The target was an Hpt domain-containing protein from Pinisolibacter.

Target sequence: MNMIGVERTSGNGSDATTGFAAVGREPAPIDLIHLARQTFGSSDLERDVLTLFVQQGAGLARRIAEAANATERGEIAHRLKGSAFAVGAVRVGRLAQALESATATVEIRGLTTDLAQAVDEVERFVASLLAPAA

Starting antibody Fv, each chain numbered sequentially: VH: EVKLQQSGAELVKPGASVKLSCTASGFSYRYSSMHWVKQRPGQGLEWIGRIYLYFGVTKYDPKFQGKATITVDMYSNIAYLRLTSLTSEDTAVYYCGREDNLDFSFLWGAGTTVTVSS VL: DIELTQSPSSVPVTLGESVSISCRSSTSLPPIFEFNQLYWFLQRPGQSPQLLIYYASDRASGVSDRFSGSGSGTDFTLRISRVEAGDFGVYYCLQQDLKPSTFGSGTKLEIK

All structures and binding outcomes described here were predicted by computation, not measured.

## Step 1: Heavy 52 and light 30

Heavy Y52F and light P30E together made predicted binding stronger, and the pair became the template. In CDR-H2, Phe52 lay against the target's Thr51 and Gln55 just as tyrosine had, suggesting that the hydroxyl was dispensable. In CDR-L1, Pro30 had touched the target's Met1, whereas Glu30 found no lasting partner. These contacts did not explain the gain, and neither swap could be credited alone.

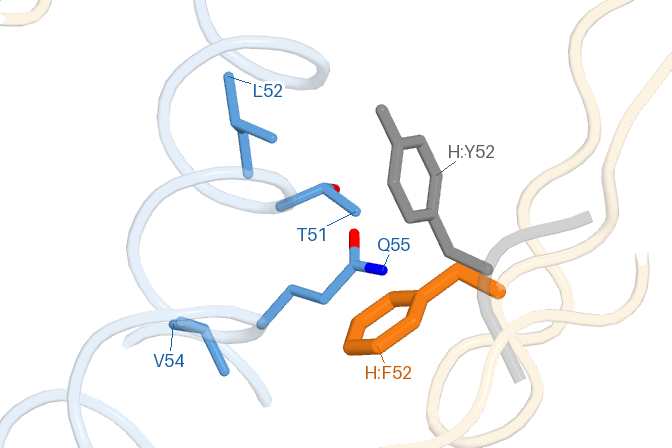
Heavy Y52F near target Thr51, Val54 and Gln55, with the old side chain gray, the new one orange and target residues blue. Here and below, any dashes link polar atoms that lie close in one sampled model; the text goes by what most predictions agree on, which may be fewer bonds.

## Step 2: Heavy 30

With heavy R30S, predicted binding was much weaker, and the swap was dropped. Arg30 in CDR-H1 had formed salt bridges to the target's Asp120 and Glu123. Serine, short and uncharged, held neither, so this acidic patch appeared to need a long, positive partner.

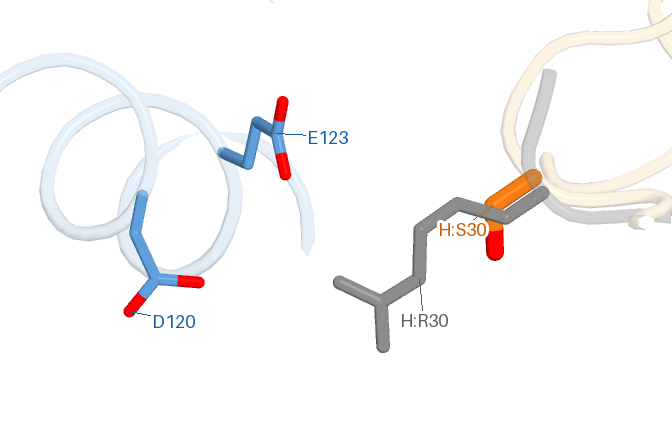
Heavy R30S beside target Asp120 and Glu123.

## Step 3: Light 33

Light F33H weakened predicted binding sharply and was discarded. Phe33 in CDR-L1 had nestled among the target's Val49, Leu52, Phe53, Ser83 and Val87. The variant could not be placed reliably on the target, leaving its contacts unknown, but a polar imidazole probably suited this largely hydrophobic pocket poorly.

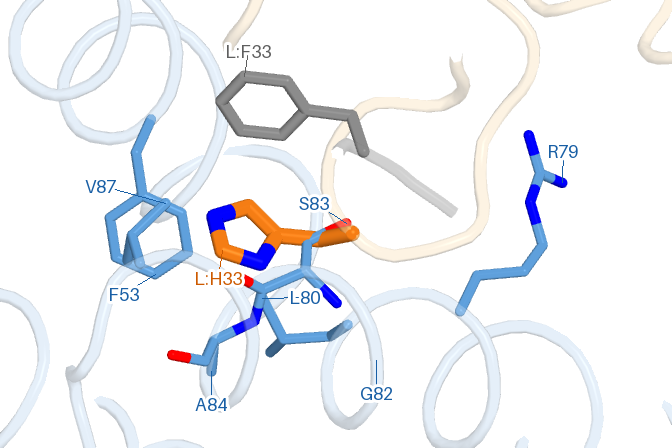
Light F33H, laid onto the template's pose, near target Phe53, Ser83 and Val87.

## Step 4: Heavy 55

Predicted binding grew stronger with heavy F55L, which joined the template. Phe55 in CDR-H2 had covered the target's Thr51, Val54, Val126, Ala127 and Leu130. Leucine retained Thr51, Val54 and Ala127, while heavy Tyr54 gained contact with target Glu123 and heavy Val57 with Thr51. The smaller hydrophobic side chain may have let its neighbors settle closer.

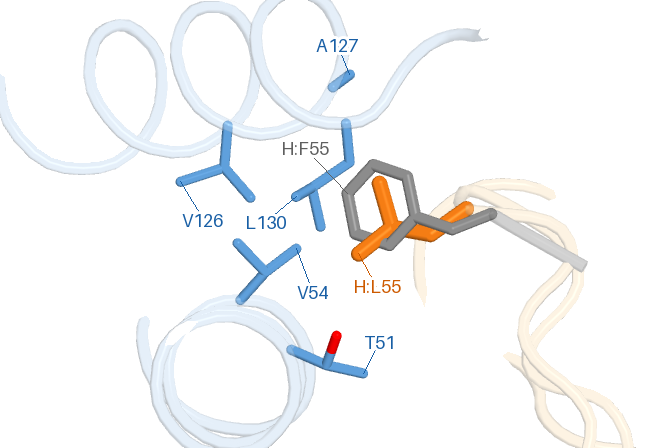
Heavy F55L with target Thr51, Val54, Val126, Ala127 and Leu130.

## Step 5: Heavy 56

Heavy G56R left predicted binding essentially unchanged and was not retained. Neither glycine nor arginine at this CDR-H2 position engaged the target consistently, so the added charge apparently had nothing to pair with.

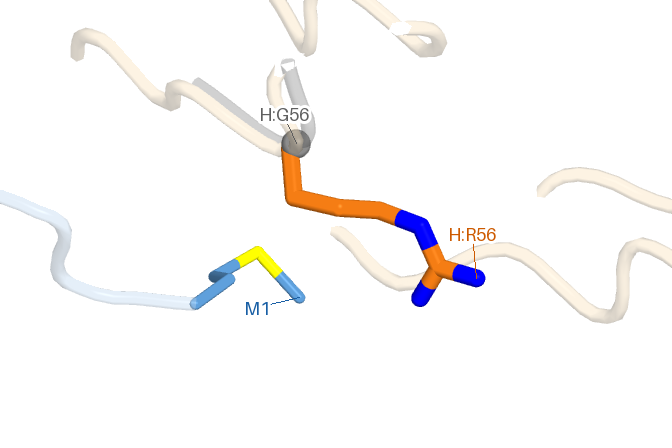
Heavy G56R, shown with target Met1.

## Step 6: Heavy 31

After heavy Y31R, predicted binding was far weaker, and the template stood. Tyr31 in CDR-H1 had rested against the target's Ala58 and Glu123, hydrogen bonding to the latter. Arg31 kept the packing and formed salt bridges to Asp120 and Glu123, but heavy Arg30 lost its own bridges to both. The adjacent arginines seemed to compete for one acidic patch.

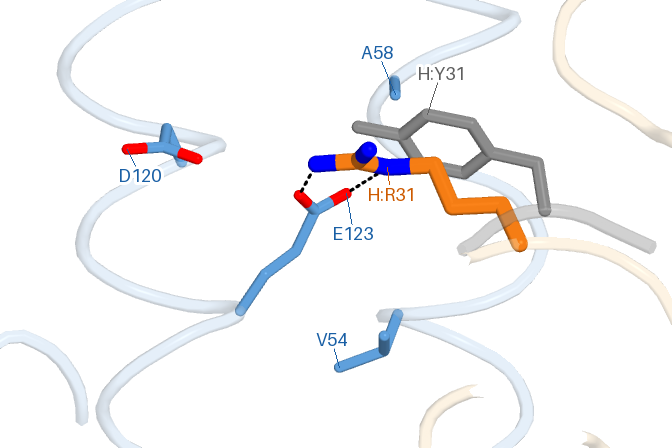
Heavy Y31R near target Ala58, Asp120 and Glu123.

## Step 7: Light 98

Light L98H gave weaker predicted binding and was set aside. Leu98 in CDR-L3 had met the target's Asp48, Val49 and Leu52. Histidine stayed beside Asp48 and reached Leu45 but lost Val49 and Leu52, nonpolar residues that leucine presumably matched better.

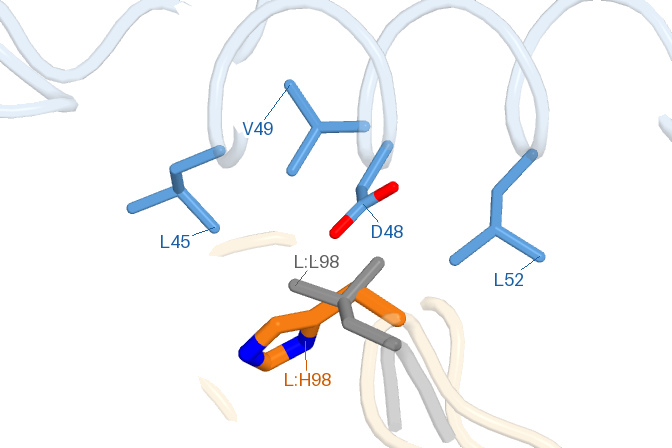
Light L98H with target Leu45, Asp48, Val49 and Leu52.

## Step 8: Heavy 30, 54 and 101

Combining heavy R30M, Y54I and N101S made predicted binding much weaker, and none was kept. In the template, Arg30 had bridged to the target's Asp120 and Glu123, Tyr54 had contacted Val54, Glu123 and Ala127, and Asn101 in CDR-H3 had touched Gln55. No dependable binding geometry emerged for the variant. Losing the Arg30 charge was a plausible cause, given step 2, though the other swaps may have contributed.

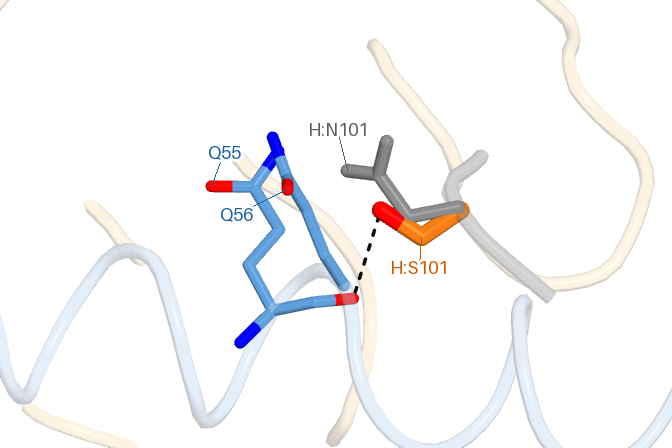
Heavy N101S beside target Gln55 and Gln56.

## Step 9: Heavy 31 and 54, light 37

Predicted binding was weaker with heavy Y31R, heavy Y54L and light Q37K, so the template was unchanged. Arg31 replaced tyrosine's hydrogen bond to target Glu123 with a salt bridge. Leu54 kept Glu123 but lost the target's Val54 and Ala127. In CDR-L1, Lys37 gave up glutamine's hydrogen bond to target Gln56 for one to Gln55 and lay against Leu52 and Gln56, while light Tyr55 also lost its bond to Gln56. Y31R had been harmful alone, but its share here could not be separated.

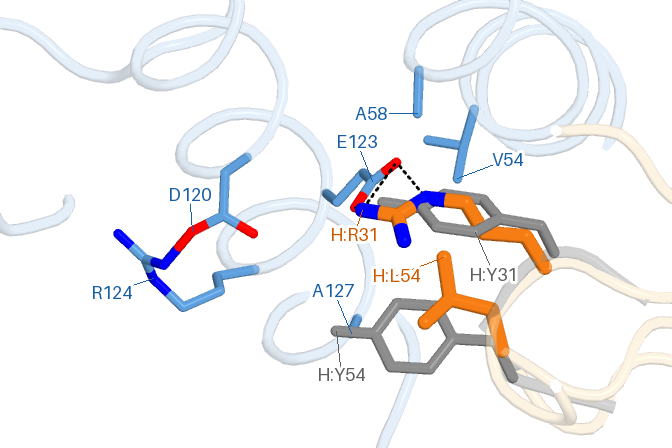
Heavy Y31R and Y54L near target Val54, Ala58, Glu123 and Ala127.

## Step 10: Light 33

Light F33L strengthened predicted binding and was carried forward. Leucine preserved the ring's contacts with the target's Val49, Leu52, Ser83 and Val87 and also reached Ile4 and Phe53. Its backbone hydrogen bonded to the Ile4 backbone and to Gln56. Nearby, light Glu34 engaged target Arg79, which lost its salt bridge to light Asp58. A more compact, still nonpolar side chain probably let the loop seat better.

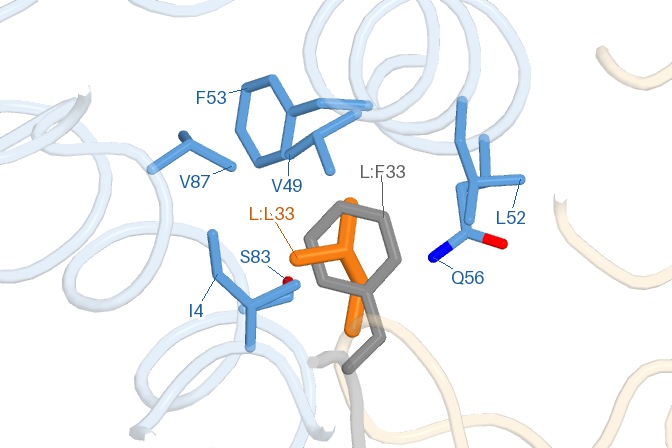
Light F33L among target Ile4, Val49, Leu52, Phe53, Gln56 and Val87.

## Step 11: Heavy 54, 57 and 101

Heavy Y54M, V57D and N101R yielded stronger predicted binding, and all three entered the template. Met54 maintained tyrosine's contacts with the target's Val54 and Glu123 but not Ala127. Asp57 stayed against Thr51, as valine had, and added a salt bridge to Arg47. Arg101 kept asparagine's contact with Gln55 and extended to hydrogen bond with Gln56. The new polar pairings offered a likely explanation, although no swap was tested separately.

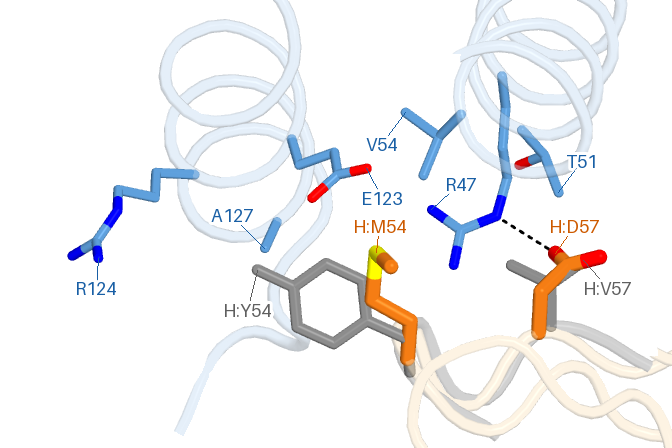
Heavy Y54M and V57D with target Arg47, Thr51, Val54 and Glu123.

## Step 12: Light 33 and 98

When light L33A was paired with light L98Y, predicted binding became far weaker, and both were rejected. Leu33 had filled the target pocket around Val49, Leu52, Phe53 and Val87, and Leu98 had adjoined Asp48 and Leu52. The variant's position on the target was uncertain. Alanine may have left a cavity, tyrosine may have been too bulky, or both.

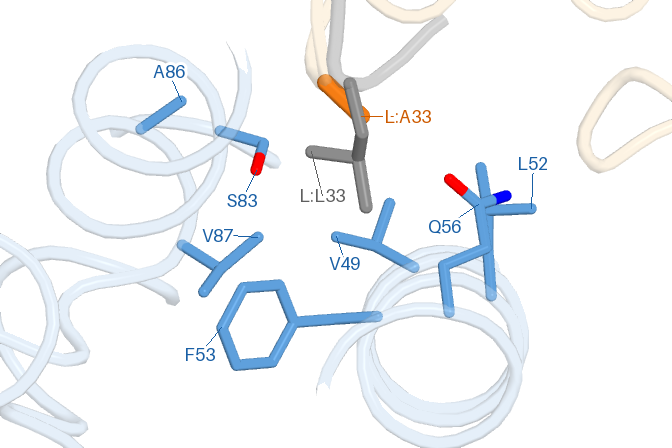
Light L33A near target Val49, Leu52, Phe53 and Val87.

## Step 13: Light 55

The swap light Y55Q led to weaker predicted binding and was not adopted. Tyr55 in CDR-L2 had hydrogen bonded to the target's Gln56, whereas glutamine only grazed Arg79. Although also able to hydrogen bond, it probably lacked tyrosine's reach and rigidity.

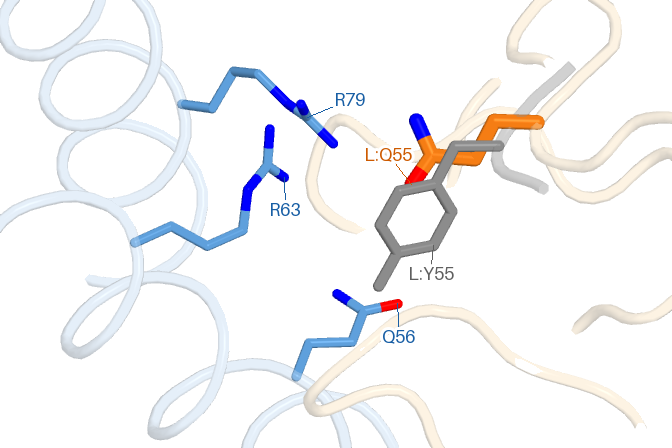
Light Y55Q with target Gln56, Arg63 and Arg79.

## Step 14: Heavy 31

Predicted binding stayed about the same with heavy Y31H, and the template kept tyrosine. Histidine reproduced both the packing against target Ala58 and Glu123 and the hydrogen bond to Glu123. Either ring apparently served, without the competition for the acidic patch seen in step 6.

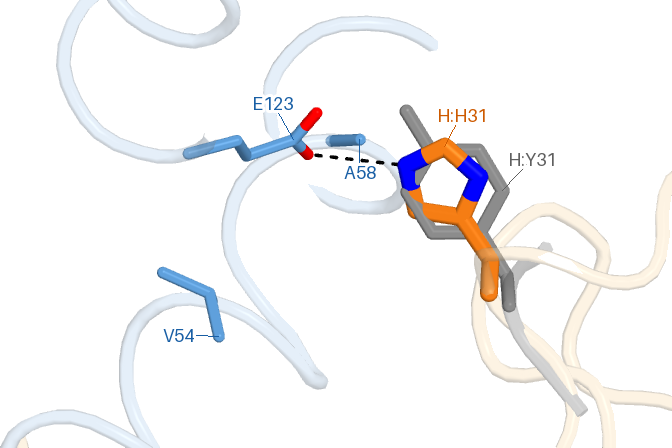
Heavy Y31H near target Val54, Ala58 and Glu123.

## The resulting design

The best design was the template from step 11, carrying heavy Y52F, Y54M, F55L, V57D and N101R with light P30E and F33L. Its predicted binding was far stronger than that of the starting antibody, and its interface was modelled with confidence.

Final sequence: VH: EVKLQQSGAELVKPGASVKLSCTASGFSYRYSSMHWVKQRPGQGLEWIGRIFLMLGDTKYDPKFQGKATITVDMYSNIAYLRLTSLTSEDTAVYYCGREDRLDFSFLWGAGTTVTVSS VL: DIELTQSPSSVPVTLGESVSISCRSSTSLEPILEFNQLYWFLQRPGQSPQLLIYYASDRASGVSDRFSGSGSGTDFTLRISRVEAGDFGVYYCLQQDLKPSTFGSGTKLEIK

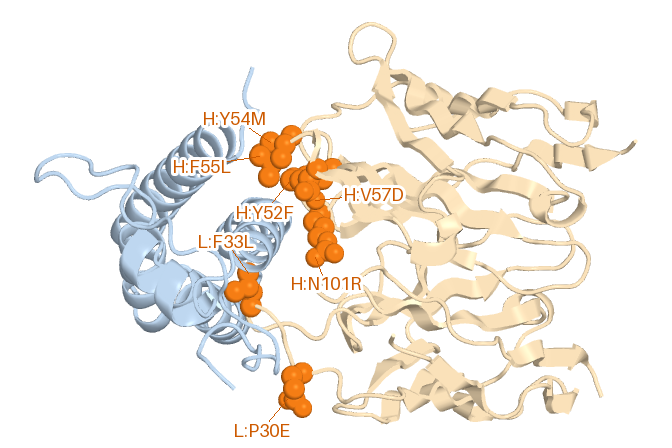
The whole final complex, with the target pale blue, the binder pale orange and side chains that differ from the start as orange spheres.

## What the target favored

The predictions favored leucine over phenylalanine at two hydrophobic sites: light 33, in the target pocket of Val49, Leu52, Phe53 and Val87, and heavy 55, against Thr51, Val126 and Ala127. Leucine also suited light 98, beside target Leu52.

Around these sites, they favored arginine at heavy 30 for the target's Asp120 and Glu123, a hydrogen-bonding ring at heavy 31 for Glu123, and tyrosine at light 55 for Gln56. Heavy Lys59 paired with target Asp48 in both the starting and final designs. Heavy Asp57 facing Arg47 and heavy Arg101 facing Gln56 were supported only as a group with heavy Met54.

The predictions argued against removing the charge at heavy 30, placing a second arginine at heavy 31, putting histidine at light 33 or 98, or replacing light Tyr55 with glutamine. Shrinking light 33 to alanine while enlarging light 98 to tyrosine was also strongly disfavored.